A nanobody against a TusA family sulfurtransferase

The target was a TusA family protein from Piscirickettsiaceae, possibly one domain of a longer chain. Its site lay mostly on beta strands and their adjoining loops, where hydrophobic side chains sat among acidic and polar ones.

Target sequence: MPSIKEHNPKEIIDATGLKCPMPVIKLQQAVRKLAEGEIVSIIFTDPGAEKDIKMWSKINRHHVIESLEEQTQALTSYQIFIKVKSTS

Starting nanobody: EVQLQESGGGLVQAGGSLRLSCAASGSLSDYILSGWYRQAPGKQREVVAVIFSSGTTRYVDSVKGRFTISRDNAKNTVYLQMNSLKPEDTAVYYCNVDKSLRGSDGEWGKGTLVTVSS

Predicted starting complex, target first:
């Protein structure tokens, strides 16, 4: 796991309680509004969404900076930080 | 950066109820995660309940059906309604808010003691 470090994201998306594909859809919608180099974070609870978000980021040439997972007595949640890159 | 103050702890008989409040010194709108934790004597601090800014809630199994976490952003306050209390629930209860899952970078209250007698 990466060390504890805050990236000061421009936006934090709360996709907790949502199932695939809704977390990645919310991320895509938010990123359309962000400039290259800006950081977005998404927090979610569906473990299946992690792969979707990472694959979507790779395809769109965004950079996954950090992935966090919290697991305490079945209170599993995930947070991914992504740096937006230009596609033009 | 907010400061947190818990209240509502005290002595209660088994089967009783208490409502804990966690008042923040400022807006909670930027804090995606809020929670209640507890520490019994000689034990590690453990999570009790969390609430996300979306309204999603999660509970440890030992309190499911008995405890309810809620958050009122207009009052900058996080609540824990504790029903059907058991002696095992005796602990110092702490409020926490955070902008990330790191937990160690969040803001913590000073705690409120809950004692449940038989």
């Amino acid at each position: 796991m990466p060390s504890i470090k805050e990236h000061n994201p421009k936006e934090i998306i709360d996709a907790t309680g949502l199932k695939c594909p809704m977390p990645v859809i919310k991320l895509q919608q938010a990123v359309r509004k962000l400039a290259e180099g800006e950081i977005v974070s998404i927090i979610f609870t569906d473990p299946g969404a992690e792969k979707d978000i990472k694959m979507w980021s790779k395809i769109n040439r965004h950079h996954v900076i950090e992935s966090l997972e919290e697991q305490t007595q079945a209170l599993t949640s995930y947070q991914i930080f992504i740096k937006v890159k230009s596609t033009s | 950066e907010v400061q947190l103050q818990e209240s509502g702890g005290g002595l209660v008989q088994a089967g009783g109820s208490l409502r804990l409040s966690c008042a923040a010194s400022g807006s909670l709108s930027d804090y995606i995660l809020s929670g209640w934790y507890r520490q019994a004597p000689g034990k590690q601090r453990e999570v009790v309940a969390v609430i996300f800014s979306s309204g999603t809630t999660r509970y440890v199994d030992s309190v499911k059906g008995r405890f309810t976490i809620s958050r009122d952003n207009a009052k900058n306050t996080v609540y824990l309604q504790m029903n059907s209390l058991k002696p095992e629930d005796t602990a110092v209860y702490y409020c926490n808010v955070d902008k990330s899952l790191r937990g160690s970078d969040g803001e913590w209250g000073k705690g409120t003691l809950v004692t449940v007698s038989s």

Residues are numbered sequentially along each chain, without an antibody numbering scheme. Every structure and outcome here was computed, with predicted complexes judged at their interface, and none was measured.

The nanobody's CDR1 and CDR2 loops lay against the target's Ile12, Asp14, Thr16 and Ile43, while CDR3 lay across the strands bearing Leu68 and Gln79. Each step swapped binder residues in the current lead, initially the starting nanobody, and was compared with that lead.

The first step was Thr56Leu/Arg58Leu, in CDR2. Thr56 had packed against and hydrogen-bonded to the target's Thr16, and Arg58 had rested on its Leu75. The variant ranked far lower, with no reliable pose from which to read contacts. Leucine lacks a hydroxyl, so lost bonding to Thr16 may have mattered in this setting.

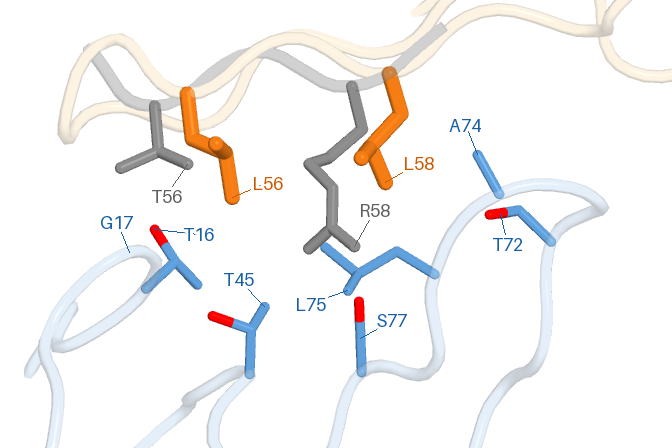
Thr56Leu/Arg58Leu near target Thr16 and Leu75, with old side chains in gray, new ones in orange and target residues in blue. The close-ups each come from a single predicted structure, whose polar contacts are dashed; the description keeps to bonds found in a majority of the models.

Next came Thr56Ala/Tyr59Asp/Leu101Ile. Besides Thr56, this changed Tyr59, which grazed the target's Leu75, and CDR3's Leu101, which packed among target Ile43, Leu68, Glu70, Ser77, Tyr78 and Gln79. The swaps were predicted to impair binding, and the pose became uncertain. Isoleucine branches closer to the backbone than leucine and may have fitted poorly, though either other swap could have been responsible.

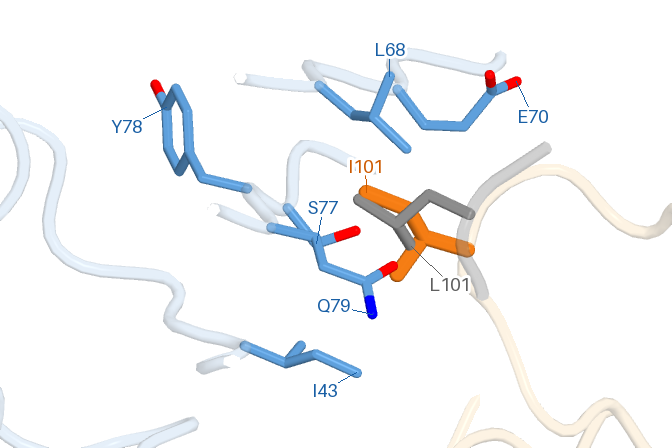
Leu101Ile among target Ile43, Leu68, Ser77 and Gln79.

Phe52Ile/Tyr59Phe altered Tyr59 again, along with a CDR2 ring that lay on the target's Thr16, Ile43 and Ser77. Predicted binding was much weaker, and no convincing complex emerged. Since position 59 lost only a hydroxyl, the likelier cause was that isoleucine could not cover the same surface as a flat ring.

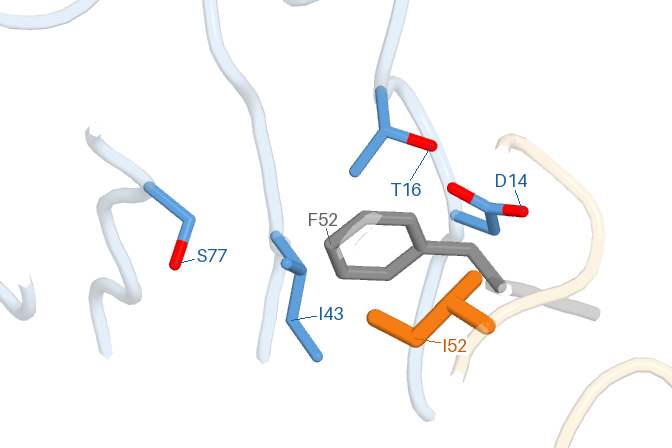
Phe52Ile beside target Thr16, Ile43 and Ser77.

In Ser34Ala/Arg58Leu/Asp98Gly, only Arg58 had a steady target contact, with Leu75. This design ranked higher and became the current lead. Leu58 still packed on Leu75, while Ala34 and Gly98 made no lasting contact. Leucine plausibly suited a hydrophobic neighbor better than charged arginine did, but the other swaps may have helped indirectly by shaping CDR1 and CDR3.

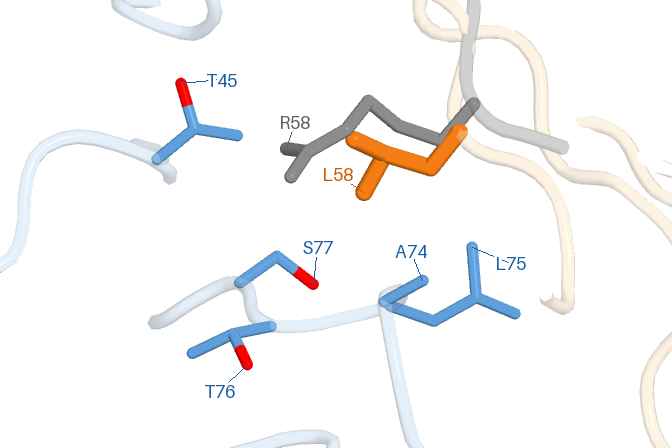
Arg58Leu next to target Leu75 and Ser77.

Ser53Lys/Lys99Ile/Asp105Ile replaced polar residues in CDR2 and CDR3. Ser53 had hydrogen-bonded to the target's Asp14, Lys99 had made a backbone hydrogen bond to its Gln79, and Asp105 had bonded to the backbone of its Ile4. The combination was predicted to be strongly deleterious and could not be placed with confidence. Although lysine complements aspartate in charge, it may have been too long for serine's close fit, and isoleucine could not supply Asp105's side-chain bond.

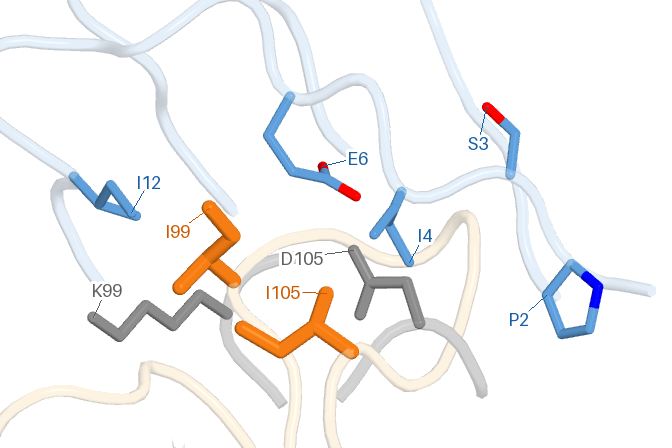
Lys99Ile/Asp105Ile near target Ser3, Ile4 and Ile12.

The following step was Phe52Thr/Gly103Tyr/Asp105Tyr. Phe52 now covered the target's Thr16 and Ile43, Gly103 had no steady partner, and Asp105 bonded to the target's Ile4 backbone. The design ranked far below the lead, without a dependable pose. Shrinking Phe52 probably cost packing, and the added tyrosines may have crowded CDR3.

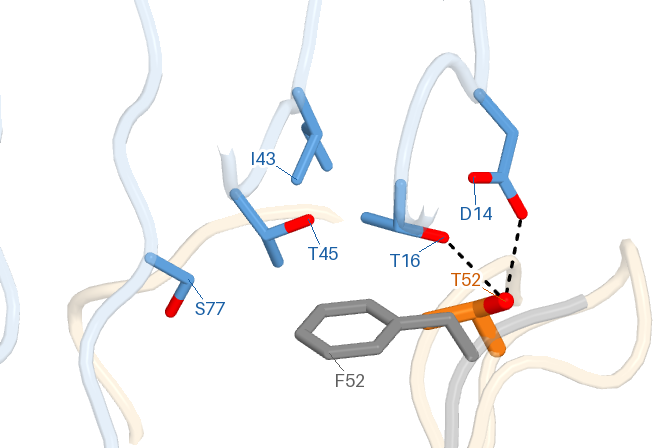
Phe52Thr beside target Asp14, Thr16 and Ile43.

Ile32His/Leu101Asn made two hydrophobic positions polar. CDR1's Ile32 had rested on the target's Ile12, Asp14 and Ile43, and Leu101 on Ile43, Leu68 and the stretch from Ser77 to Gln79. The pair was predicted to be very harmful, leaving the binding mode unresolved. Polar groups pay a price for shedding water, which this largely hydrophobic patch probably could not repay.

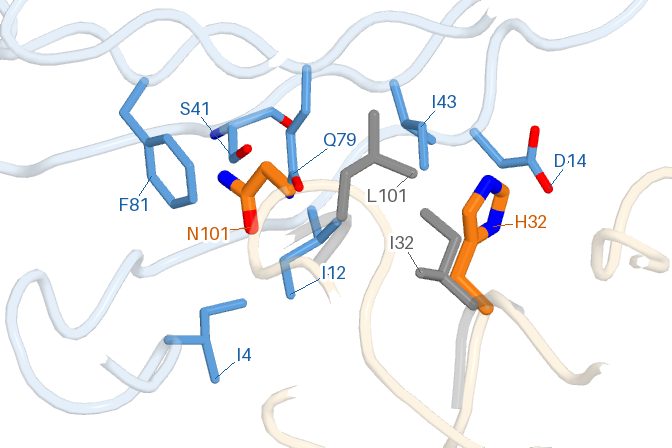
Ile32His/Leu101Asn overlaid on the earlier design's pose, near target Ile12, Ile43 and Gln79.

Ser54Arg/Thr56Leu returned to CDR2. Ser54 had packed on the target's Asp14, with a backbone hydrogen bond to it, and both old residues had hydrogen-bonded to Thr16. The variant was predicted to bind more tightly and took over as the current lead. Arg54 kept the Asp14 contacts, extended over Ala15 and Leu18, and bonded to the Thr16 backbone, despite lying near the like charge of target Lys26. Leu56 packed on Thr16. Elsewhere, binder Asp61 and Leu101 gained contact with target Gln73 and Glu70, respectively, while binder Val47 left Leu75.

Both swaps from the first step were now in the lead, so their effect evidently depended on context. Perhaps Arg54 compensated by taking over Thr56's bond to the target backbone.

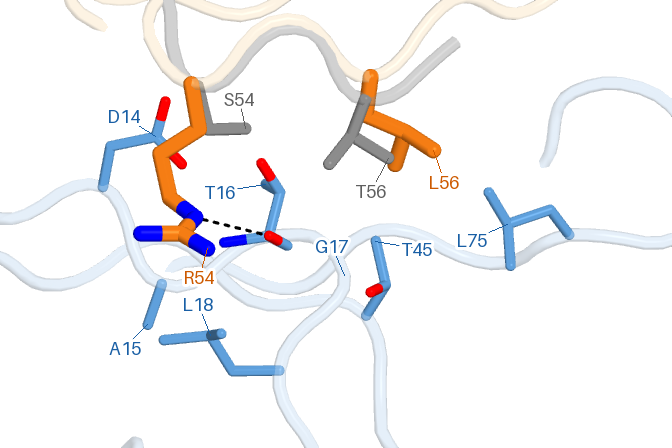
Ser54Arg/Thr56Leu along target Asp14, Ala15, Thr16 and Leu18.

Leu28Ile/Gly103Ser changed a CDR1 and a CDR3 residue, neither in steady contact with the target. It was predicted to be beneficial, and both swaps were carried forward. The new residues also lacked steady partners, but binder Tyr59 gained a backbone hydrogen bond to target Gln73, while Leu56 loosened from Thr16 and Asp61 from Gln73. The contacts did not clearly explain the gain, which may have come from altered loop shape.

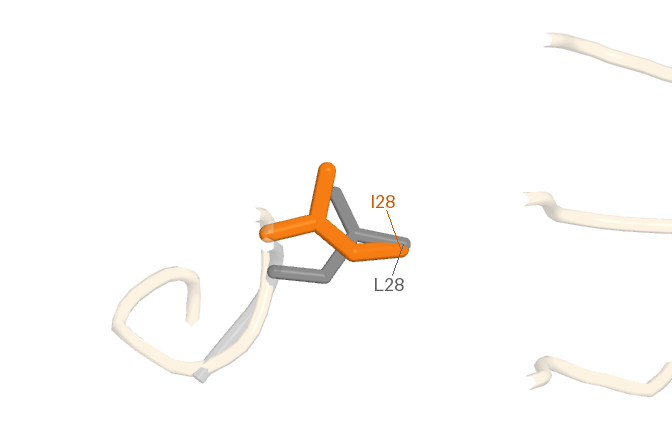
Leu28Ile, with no target residue close enough to be drawn.

Arg54Leu/Lys99Arg followed. Arg54 had spanned the target's Asp14 to Leu18, and Lys99 had packed on its Ile12 while bonding through the backbone to Gln79. The result ranked lower. Arg99 preserved lysine's contacts, but Leu54 kept only those with Asp14. Losing Ala15, Leu18 and the Thr16 backbone bond probably outweighed any relief from repulsion by Lys26.

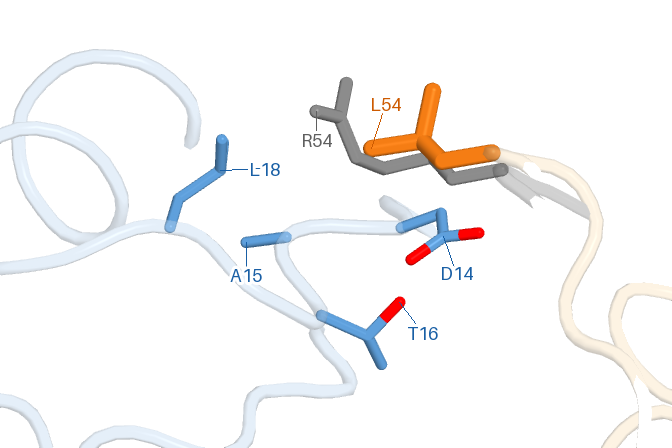
Arg54Leu beside target Asp14, Ala15, Thr16 and Leu18.

Arg102Gln/Ser104Ala lay within CDR3, where Arg102 formed a salt bridge with the target's Glu66 and packed on Leu68, and Ser104 only brushed its Ser3. These swaps were predicted to impair binding severely. Gln102 still rested on Leu68, but the salt bridge was gone, and Ala104 had no steady contact. Given how little Ser104 had touched, the lost charge pair was the likelier cause.

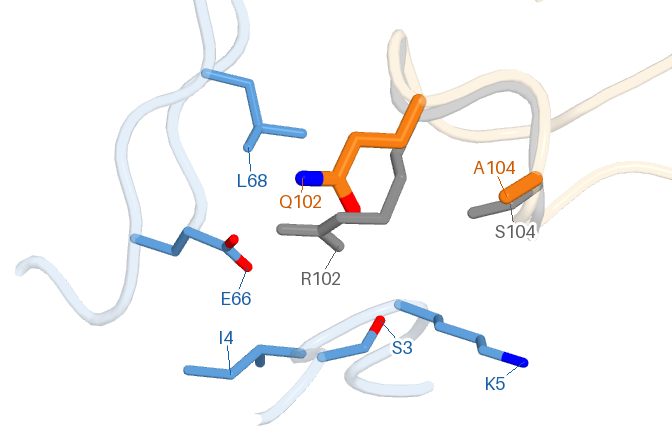
Arg102Gln/Ser104Ala near target Ser3, Glu66 and Leu68.

With Tyr59Leu/Ser100Val, the residues replaced were Tyr59, backbone-bonded to the target's Gln73, and Ser100, which lightly touched its Leu68, Gln79 and Phe81. The design was predicted to bind more weakly. Val100 gained packing on target Ile4 and Phe81, whereas Leu59 lost the bond and merely skimmed Gln73. A side-chain swap can shift the backbone, and that may have cost more than the added hydrophobic contact returned.

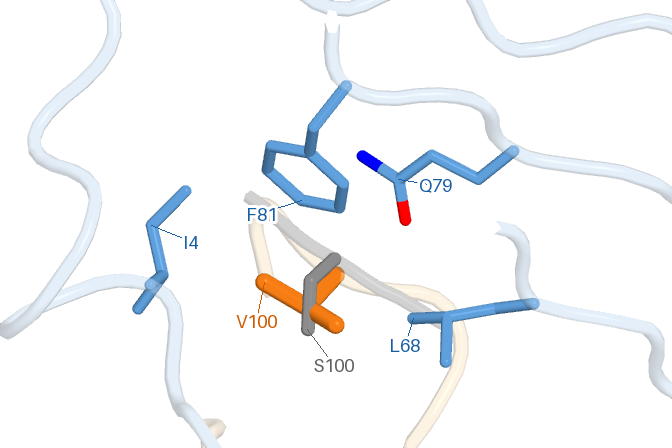
Ser100Val among target Ile4, Leu68, Gln79 and Phe81.

Tyr59Asp/Leu101Thr/Arg102Trp involved Tyr59's link to target Gln73, Leu101's seat between Leu68 and Gln79, and Arg102's salt bridge to Glu66. It ranked much lower, and no trustworthy pose was found. Threonine offers less hydrophobic surface and tryptophan no positive charge, so CDR3 may have lost neighboring anchors together.

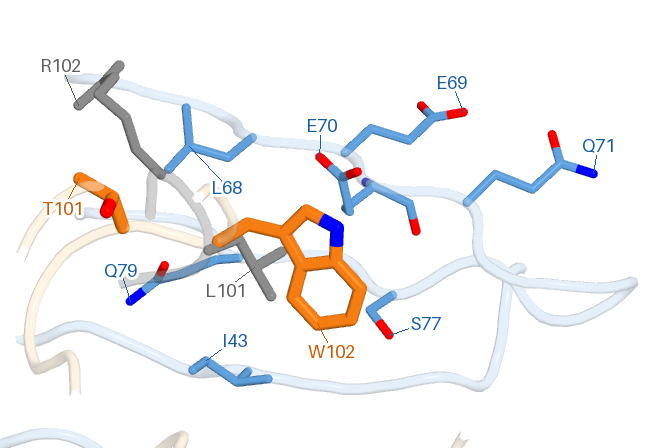
Leu101Thr/Arg102Trp overlaid on the earlier design's pose, near target Leu68, Glu70 and Gln79.

Arg54Gly/Leu56Ser/Leu101Ala shortened the side chains at each position. Arg54 had reached along the target's Asp14 to Leu18, Leu56 had sat loosely by Thr16, Gly17, Thr45 and Leu75, and Leu101 had packed on the strands. A large loss of binding was predicted, with no settled arrangement of the two proteins. Stripping packing surface from both CDR2 and CDR3 was a plausible explanation.

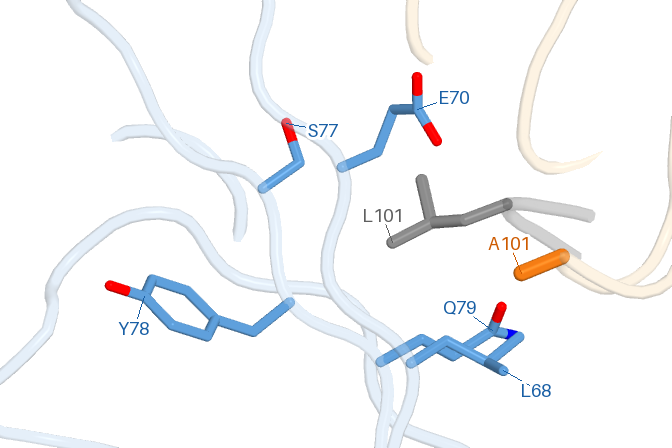
Leu101Ala overlaid on the earlier design's pose, among target Leu68, Glu70, Ser77 and Gln79.

Phe52Asn/Leu56Ser put small polar residues in place of the ring on target Thr16 and Ile43 and the loosely touching Leu56. The change was predicted to be highly deleterious, and the pose was again in doubt. As with isoleucine and threonine at position 52, the missing ring was the main suspect.

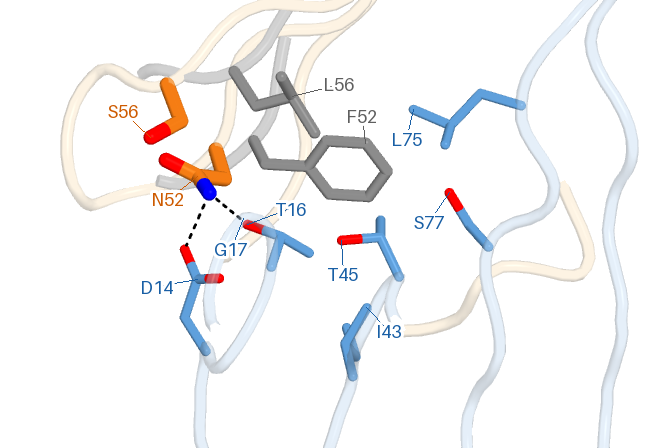
Phe52Asn/Leu56Ser near target Thr16, Ile43 and Leu75.

Arg54Tyr/Asp105Tyr replaced Arg54, with its bonds to target Asp14 and Thr16, and Asp105, which by then only grazed the target's Ser3, Ile4 and Lys5. The variant ranked far lower and yielded no credible pose. A rigid ring may have been unable to follow arginine's path, although Tyr105 had also appeared in an earlier low-ranking variant and could have contributed.

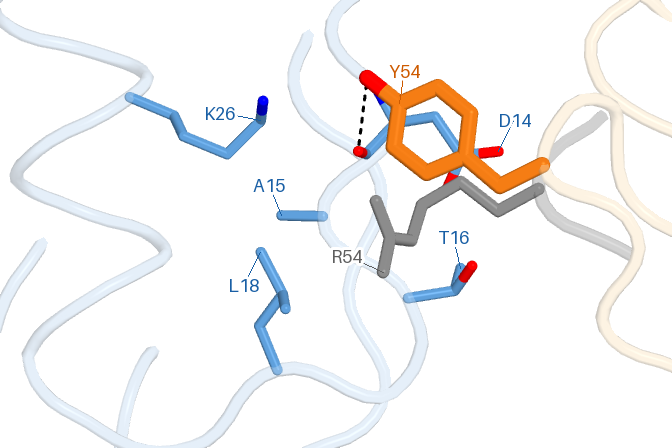
Arg54Tyr near target Asp14, Thr16, Leu18 and Lys26.

The best design overall carried Leu28Ile/Ser34Ala/Ser54Arg/Thr56Leu/Arg58Leu/Asp98Gly/Gly103Ser. It ranked far higher than the start, though its predicted interface was only moderately confident.

Final nanobody: EVQLQESGGGLVQAGGSLRLSCAASGSISDYILAGWYRQAPGKQREVVAVIFSRGLTLYVDSVKGRFTISRDNAKNTVYLQMNSLKPEDTAVYYCNVGKSLRSSDGEWGKGTLVTVSS

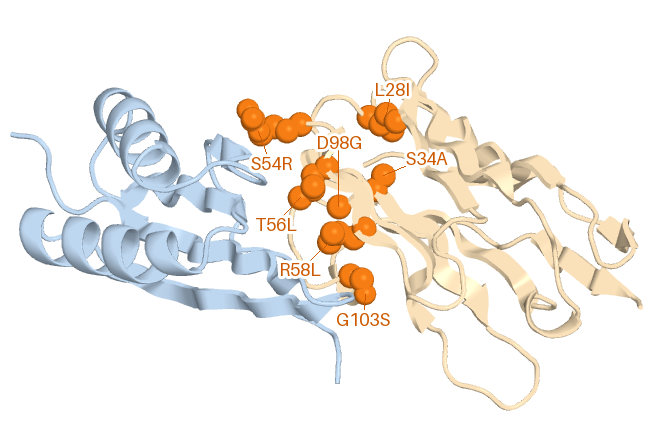
The whole final complex, with the target pale blue, the binder pale orange and side chains that differ from the start as orange spheres.

For this target, the predictions favored hydrophobic cover across the strands: binder Ile32 on target Ile12 and Ile43, an aromatic Phe52 on Thr16 and Ile43, Leu58 on Thr72 and Leu75, and Leu101 between Leu68 and Gln79. Around that cover, they favored a small hydrogen-bonding Ser53 at target Asp14, a long Arg54 reaching the Thr16 backbone and Leu18, and a positive Arg102 opposite Glu66. Backbone bonds from binder Tyr59 to target Gln73, and from Lys99 and Leu101 to Gln79, completed the modelled interface.

The predictions disfavored losing the ring at binder position 52, smaller, polar or beta-branched residues at 101, polarity at 32, removing the charge at 102, and exchanging Arg54 for leucine, glycine or tyrosine. Variants with a bulky hydrophobic residue at 105 also ranked poorly. Because every swap came with others, these preferences remained inferences, best supported where different combinations pointed the same way, as at Phe52 and Leu101.